Mutating a nanobody against a rhodanese domain-containing protein

The target is a rhodanese domain-containing protein from Undibacterium: MEHMNQTEQTEQTKQIVSVAEFMRELSSANPPAVIDVRRRPAFEADSLQVVGAVWLDPEQVTNWAPALTQQQNVVVYCIKGHEVGINCASALNEAGIAARYLEGGLEAYKQAGGMLARRAG

The starting binder is a nanobody, numbered sequentially along its chain: QVQLVESGGGVVQTGDSLMLSCTVSGHIFNNHLVGWFRQTPRKQREFVAAILPTIGLIIYGNSVKGRFTVSRDNAKNMVYLRMNSLKPEDTAVYFCAVIRFDSGRNPRESDVDYWGQGTQVTVSS

Structure prediction before any mutation:
Amino acid sequence: MEHMNQTEQTEQTKQIVSVAEFMRELSSANPPAVIDVRRRPAFEADSLQVVGAVWLDPEQVTNWAPALTQQQNVVVYCIKGHEVGINCASALNEAGIAARYLEGGLEAYKQAGGMLARRAG
Amino acid sequence: QVQLVESGGGVVQTGDSLMLSCTVSGHIFNNHLVGWFRQTPRKQREFVAAILPTIGLIIYGNSVKGRFTVSRDNAKNMVYLRMNSLKPEDTAVYFCAVIRFDSGRNPRESDVDYWGQGTQVTVSS
Repeated sequence: MEHMNQTEQTEQTKQIVSVAEFMRELSSANPPAVIDVRRRPAFEADSLQVVGAVWLDPEQVTNWAPALTQQQNVVVYCIKGHEVGINCASALNEAGIAARYLEGGLEAYKQAGGMLARRAG
Repeated sequence: QVQLVESGGGVVQTGDSLMLSCTVSGHIFNNHLVGWFRQTPRKQREFVAAILPTIGLIIYGNSVKGRFTVSRDNAKNMVYLRMNSLKPEDTAVYFCAVIRFDSGRNPRESDVDYWGQGTQVTVSS
């Protein structure tokens, strides 16, 4: 068996991470940098974030993505793990930053019992 | 409550380097920068540089890019401003600050939730 599983995993997971794996990584010695990329109305409507996350406006991704050039392991998330998260992860990778998006987004993370923090108001 | 204590100010000569330190106590939310503003007597406080603690994103004010760097020691809850190639125009009171971050605009004085007491930096010619 040549590296088919590794190649398939690399192609399929190059930009995606499951909630289970993400939660394990958050508890590791070198956790990913976590970026909340919900659009501003959704971010403002829900003050809960993944513990350790920083909100960066997805409409400004072309401005902030290059400023993260020293990051080696980034996970972005939006509400459900759809277009916004995928687009932000792609923009980061185009800027040379290894980035993945969280499968199922904040919703799946909450359902799995992931640790949350309430942002200041 | 958040407390900020600066140290490291003083008198130096043009071309010298100087490092300022800020000890941060209390809880800082993830969307807050920790960083530096400076003020001369005739001006509002000017943004100098700041870092987002969790992801290490660093933002520099226009007048200091390339000469100053910001870093953080998470274990000591400290943020540093290393100032290189100092000029007389860098003479100011430097304030540590906790700043609400909005990725759509540059930090400004109205975004600051907590200020330090300030430390004087004087650059002689």

Nothing here is measured in an assay; every structure and every effect on binding is a model's prediction.

Q: Round 1 makes I58T in the binder's CDR2 and S103N in CDR3. Ile58 has no steady contact, while Ser103 rests on the target's Leu56 and hydrogen-bonds to the Asp57 backbone. Are these mutations predicted to sacrifice binding strength?

A: No, predicted strength improves, and this becomes the best design so far, the basis for further mutation and comparison. Asn103 keeps both contacts and also packs on the target's Asp57, while Thr58 grazes its Ala67. The binder's Asp102 loses a salt bridge to the target's Arg40. The longer amide may fit better, but the two mutations cannot be separated here.

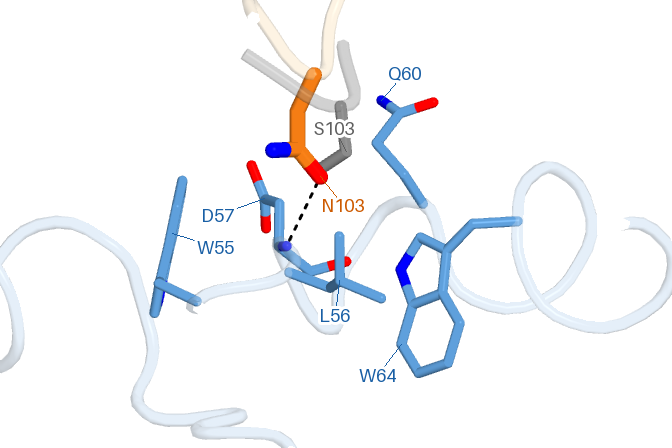
S103N near the target's Trp55, Leu56 and Asp57, with the old side chain gray, the new one orange and target residues blue. In every panel, a dashed line is a polar contact in that particular model; the text goes by what most predictions agree on, which may be fewer bonds.

Q: Round 2 makes L57I and T58I in CDR2. Leu57 lies against the target's Leu56, Ala67 and Leu68, and Thr58 brushes Ala67. What does the pair do to predicted affinity?

A: It lowers it, and the pair is dropped. The model cannot place this variant confidently. Isoleucine branches closer to the backbone than leucine and may suit that hydrophobic patch less well, though losing the threonine could also matter.

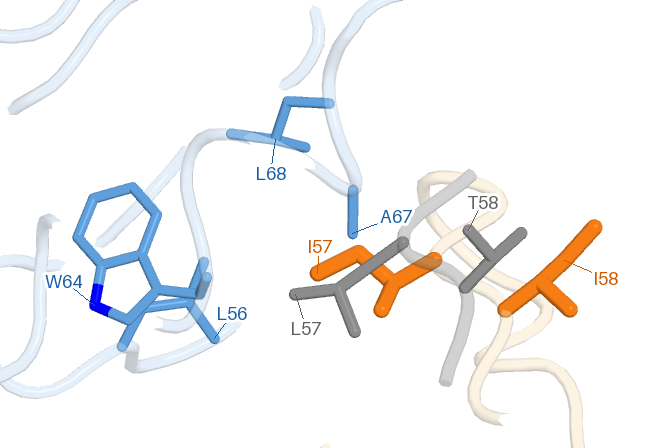
L57I and T58I with the target's Leu56, Trp64, Ala67 and Leu68.

Q: Round 3 makes F29V in CDR1 and I55D in CDR2. Phe29 touches the target's Ala120. Ile55 nestles among its Ala33, Val54, Leu56 and Leu68, with a backbone hydrogen bond to Gln71. Would these mutations help or hurt the modelled interaction?

A: Hurt, badly, and neither is kept. No reliable pose emerges. Burying a carboxylate among hydrophobic side chains is a likely cost, and the smaller Val29 may add to it.

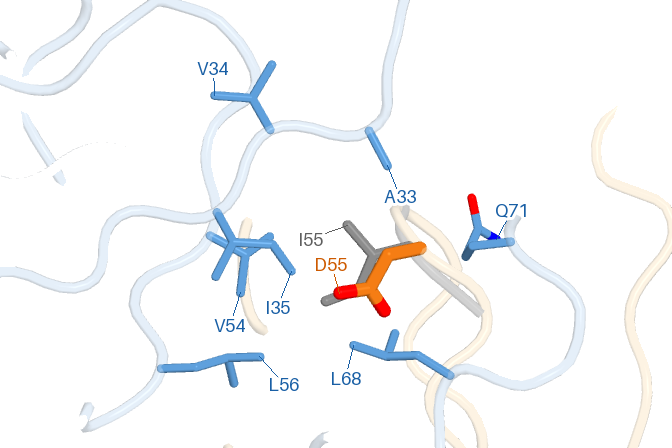
I55D, laid onto the earlier design's pose, among the target's Ala33, Val54, Leu56 and Leu68.

Q: Round 4 makes N30L in CDR1, where Asn30 skims the target's Gly52, Ala53 and Val54. Is this variant predicted to be the better binder?

A: No, it is predicted to be far worse, so Asn30 stays. The pose becomes uncertain, and such light contacts do not explain so large a loss. In the starting design Asn30 hydrogen-bonds to the target's Ala53 backbone, so a polar group may suit this spot.

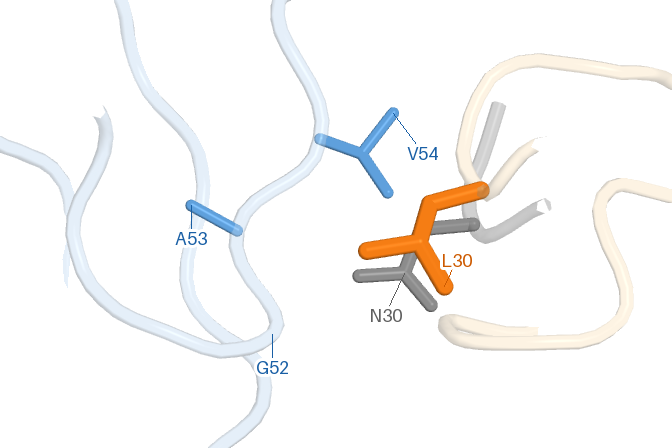
N30L beside the target's Gly52, Ala53 and Val54.

Q: Round 5 makes L52F and L57I in CDR2. Leu52 just reaches the target's Val54, and Leu57 covers its Leu56, Ala67 and Leu68. Is the binder expected to bind better with these?

A: No, much worse, and both are discarded. There is no trustworthy pose to inspect. A rigid ring at 52 might crowd the interface, but the reshaped side chain at 57 could contribute too.

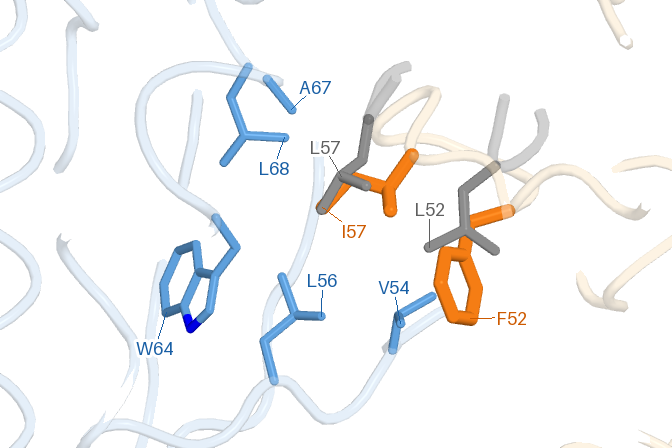
L52F and L57I with the target's Val54, Leu56, Ala67 and Leu68.

Q: Round 6 makes R105F in CDR3, where Arg105 holds no steady contact with the target. How is predicted binding affected?

A: Positively, by a large margin, and this is now the best design so far. Phe105 packs against the target's Asn63 and Trp64 in a helix. An aromatic ring beside tryptophan probably buries surface that the flexible, charged arginine leaves exposed. In this design the binder's Thr58 also hydrogen-bonds to the target's Ala67, and Asn103 to its Trp55 backbone.

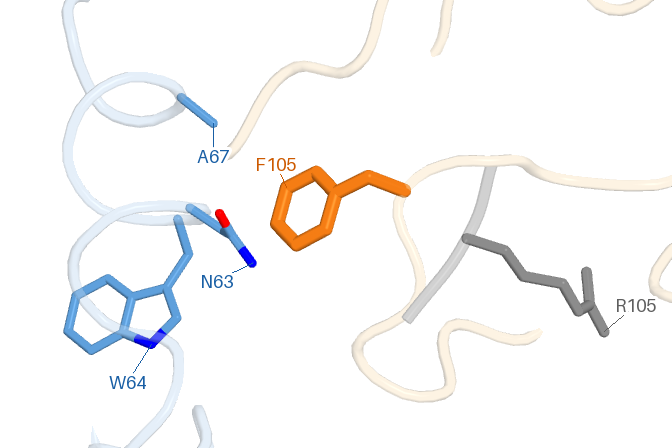
R105F by the target's Asn63, Trp64 and Ala67, with the old binder laid onto the new pose.

Q: Round 7 makes L57V and T58L. Leu57 spans the target's Leu56, Ala67 and Leu68, and Thr58 makes two hydrogen bonds to the Ala67 backbone. Does the pair sacrifice predicted binding strength?

A: Yes, a great deal, and it is set aside. Val57 reaches only the target's Leu68. Leu58 keeps the backbone-to-backbone bond and touches the target's Gln70, but has no hydroxyl for the second bond. The binder's framework Val70 also loses its backbone hydrogen bond to Gln70. Thinner packing and fewer hydrogen bonds probably both count.

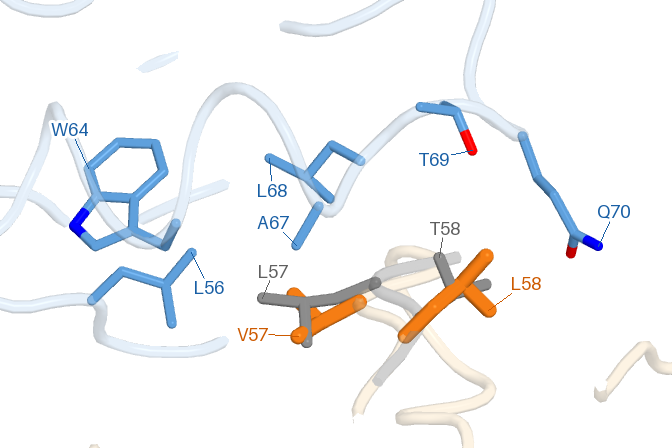
L57V and T58L with the target's Leu56, Ala67, Leu68 and Gln70.

Q: Round 8 makes F101D in CDR3, where Phe101 leans on the target's Leu56. What does it do to computed affinity?

A: It lowers it sharply, so Phe101 remains. Asp101 finds no steady partner and the pose shifts. The binder's Ile55 and Leu57 both lose the target's Leu56, and Ile55 also loses Ile35. The ring seems to hold together a hydrophobic cluster that a small charged group cannot support.

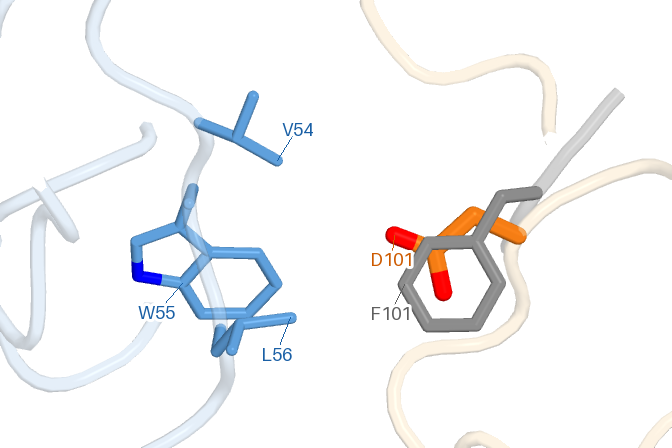
F101D near the target's Val54, Trp55 and Leu56.

Q: Round 9 makes L57I and N103G. Leu57 contacts the target's Leu56, Ala67 and Leu68, while Asn103 packs on its Trp55 and hydrogen-bonds to the Trp55 and Asp57 backbone. Would the pair be expected to help or hurt?

A: Hurt, severely, and it is not carried forward. Ile57 misses the target's Leu56, and Gly103 makes only glancing contacts. The pose shifts: CDR1 gains contacts with the target's Gly52 and Val54, but the binder's Ile55 loses Ala33, Ile35 and Leu56. The CDR1 gains apparently cannot replace the lost packing and hydrogen bonds.

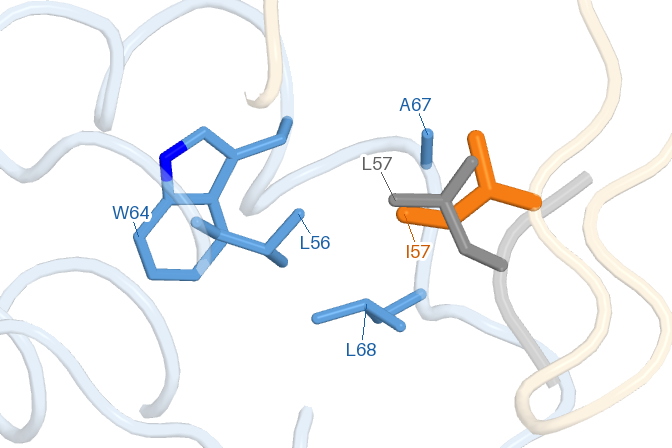
L57I with the target's Leu56, Trp64, Ala67 and Leu68.

Q: Round 10 makes G56Y and T58Y in CDR2. Gly56 lightly touches the target's Ala67, Leu68 and Gln71, and Thr58 bonds twice to Ala67. Is this variant predicted to be the better binder?

A: No, it is predicted to be far worse and is dropped. Tyr56 packs and hydrogen-bonds with the target's Gln71, Tyr58 does so with Gln70, and the binder's Asp102 regains its salt bridge to Arg40. Yet one bond to Ala67 disappears, as do the binder's Ile55 contact with Leu56 and its Val70 bond to Gln70. The bulky rings may keep CDR2 from seating closely.

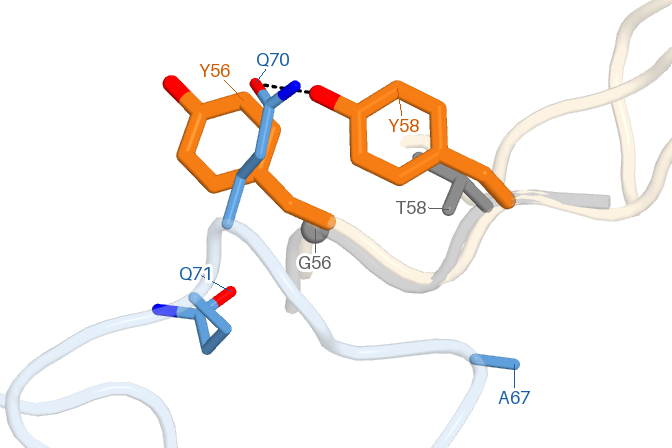
G56Y and T58Y beside the target's Ala67, Gln70 and Gln71.

Q: Round 11 makes N103S alone. Asn103 rests on the target's Trp55 and bonds to the backbone of both Trp55 and Asp57. Does the binder bind better in the model with serine restored?

A: No, far worse, so Asn103 stays. Ser103 packs and bonds with the target's Asp57 but no longer engages Trp55, and the binder's Val70 loses its bond to Gln70. This isolates the value of asparagine, whose amide probably bridges two backbone sites that a short hydroxyl cannot span.

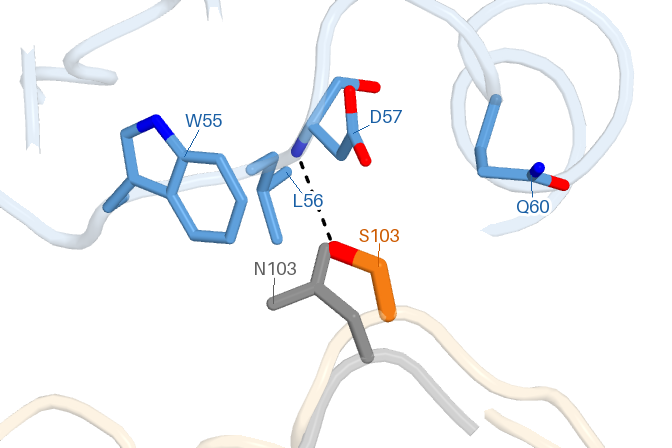
N103S with the target's Trp55, Leu56, Asp57 and Gln60.

Q: Round 12 makes N103S and F105P. Asn103 links the target's Trp55 and Asp57, and Phe105 sits on its Asn63 and Trp64. How is modelled binding affected?

A: Negatively, and heavily, so neither is kept. Ser103 holds only the target's Asp57, and Pro105 has no steady contact. The binder's Asn30 and Leu57 pick up the target's Val54 and Trp64, respectively. Losing the ring probably costs something, but N103S alone already causes a large predicted drop.

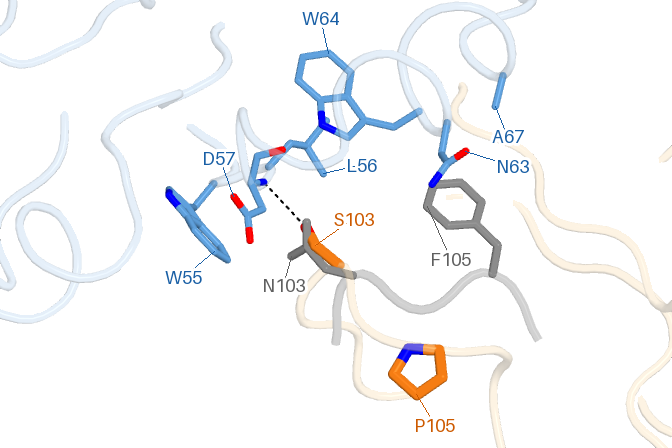
N103S and F105P with the target's Trp55, Asp57, Asn63 and Trp64.

Q: Round 13 makes I55F. Ile55 fills a pocket formed by the target's Ala33, Ile35, Val54, Leu56 and Leu68, and its backbone bonds to Gln71. Is binding strength predicted to be sacrificed?

A: Yes, greatly, and Ile55 is retained. Phe55 keeps the backbone bond and adds the target's Val34, but leaves Leu56 and Leu68. The binder's Thr58 also loses a bond to Ala67. The pocket appears to select for shape as well as hydrophobicity.

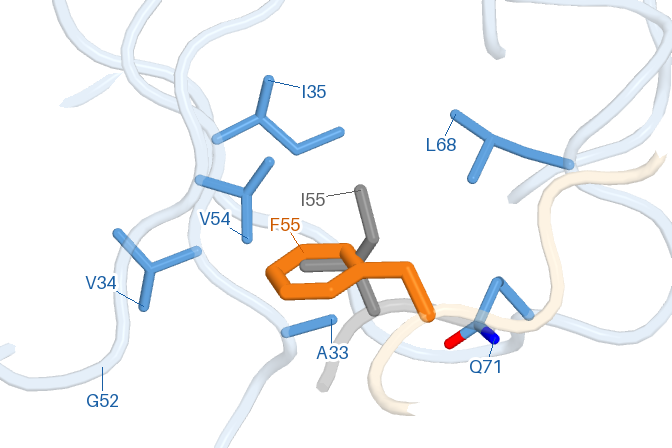
I55F among the target's Ala33, Val34, Ile35, Val54 and Leu68.

Q: Round 14 makes L52Y, where Leu52 now packs against the target's Val54. What does this do to predicted affinity?

A: It lowers it steeply, so Leu52 stays. The model settles on no dependable pose, which leaves the cause uncertain. Together with round 5, this suggests too little room for an aromatic ring.

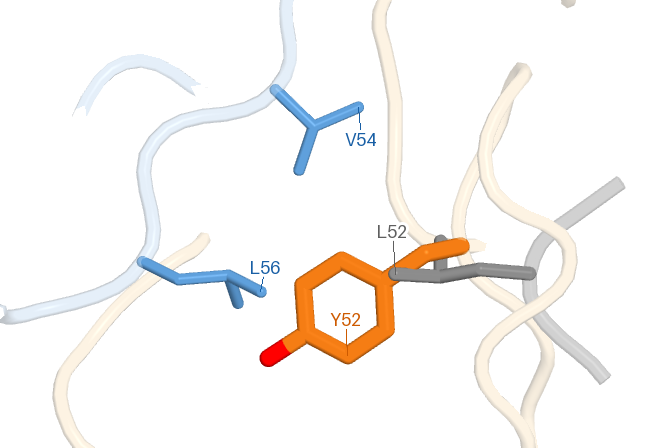
L52Y near the target's Val54 and Leu56.

Q: Round 15 makes G56L and T58Y. Gly56 grazes the target's Ala67, Leu68 and Gln71, and Thr58 is hydrogen-bonded to Ala67. Would the pair help or hurt the predicted interaction?

A: Hurt, by a lot, and it is discarded. Leu56 of the binder touches the target's Gln70 and Gln71 and bonds to the latter through its backbone. Tyr58 packs on Gln70 but keeps only one bond to Ala67. As in round 10, the binder's Ile55 and Val70 each lose a contact, again suggesting that bulk unseats the loop.

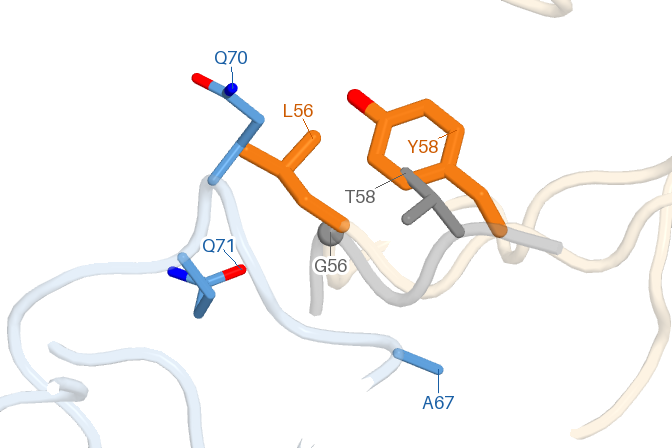
G56L and T58Y beside the target's Ala67, Gln70 and Gln71.

Q: Round 16 makes I55V and N103D. Ile55 occupies the target's pocket between Ile35 and Leu68, and Asn103 bonds to its Trp55 and Asp57 backbone. Is this variant predicted to be the better binder?

A: No, it is predicted to be much worse and is dropped. Val55 loses the target's Ile35, Leu56 and Gln71, and the binder's Thr58 loses a bond to Ala67. Asp103 forms a salt bridge with the target's Arg40, but gives up both backbone bonds and sits near the like-charged Asp57. An underfilled pocket and charge repulsion may both contribute.

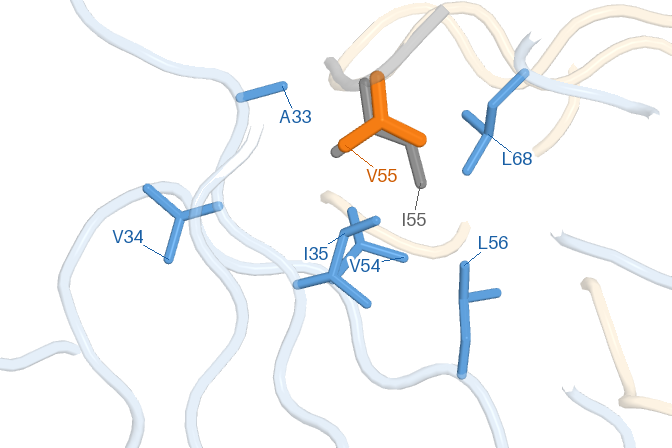
I55V among the target's Ala33, Ile35, Val54, Leu56 and Leu68.

Q: Round 17 makes G56T alone, where Gly56 lies lightly against the target's Ala67, Leu68 and Gln71. Is the binder expected to bind better?

A: No, worse, so Gly56 stays. Thr56 gains a backbone bond to the target's Gln71, but the binder's Ile55 loses Leu56 and its Val70 loses the Gln70 bond. Those same losses accompany tyrosine and leucine here, suggesting that the loop needs glycine's small size or backbone freedom.

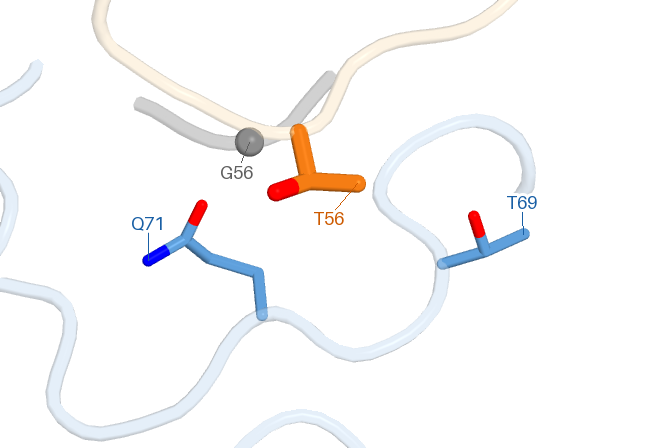
G56T next to the target's Thr69 and Gln71.

Q: Round 18 makes L57S and F105D. Leu57 covers the target's Leu56, Ala67 and Leu68, and Phe105 its Asn63 and Trp64. How is predicted binding affected?

A: Very negatively, and neither mutation is kept. No convincing pose is found. Replacing two hydrophobic anchors with small polar groups probably removes much of the buried surface, though their shares are unknown.

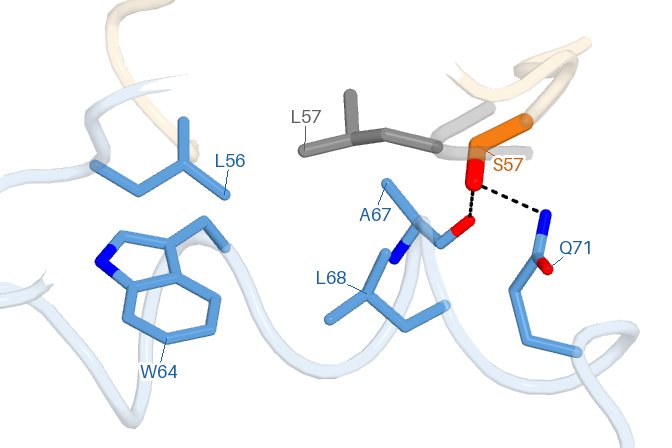
L57S with the target's Leu56, Trp64, Ala67 and Leu68.

The best design overall comes from round 6 and carries I58T, S103N and R105F. It is predicted to bind far better than the start, with a confidently modelled interface.

Its sequence is: QVQLVESGGGVVQTGDSLMLSCTVSGHIFNNHLVGWFRQTPRKQREFVAAILPTIGLTIYGNSVKGRFTVSRDNAKNMVYLRMNSLKPEDTAVYFCAVIRFDNGFNPRESDVDYWGQGTQVTVSS

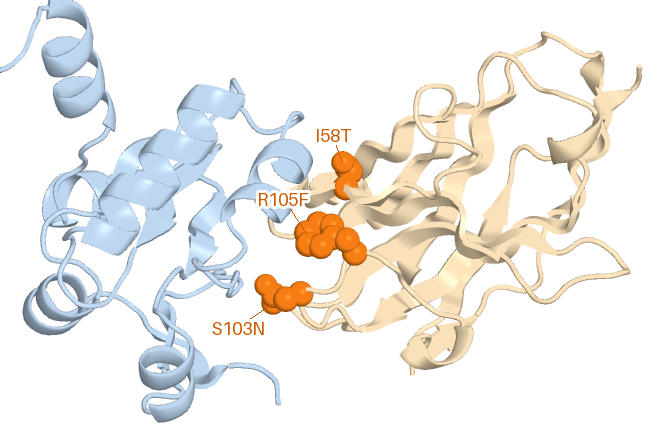
The final complex, with the target pale blue, the binder pale orange and side chains that differ from the start as orange spheres.

The predictions favor a binder that covers the target's hydrophobic surface around Val54, Leu56 and Leu68 with closely matched shapes. On the binder, that means isoleucine at 55, leucine at 52 and phenylalanine at 101, along with an aromatic ring at 105 against the target's Asn63 and Trp64. Neutral polar groups suit the exposed target backbone: asparagine at 103 for Trp55 and Asp57, and threonine at 58 for Ala67. Leu57, Thr58 and Phe29 look worth keeping, although they are only ever mutated in pairs.

The predictions also favor leaving the binder's Gly56 and Asn30 in place. They disfavor rings at 52 and 55, bulk at 56 and 58, and aspartate in place of a hydrophobic anchor. New contacts with the target's Arg40, Gln70 or Gln71 do not make up for disturbing the central packing and hydrogen bonds.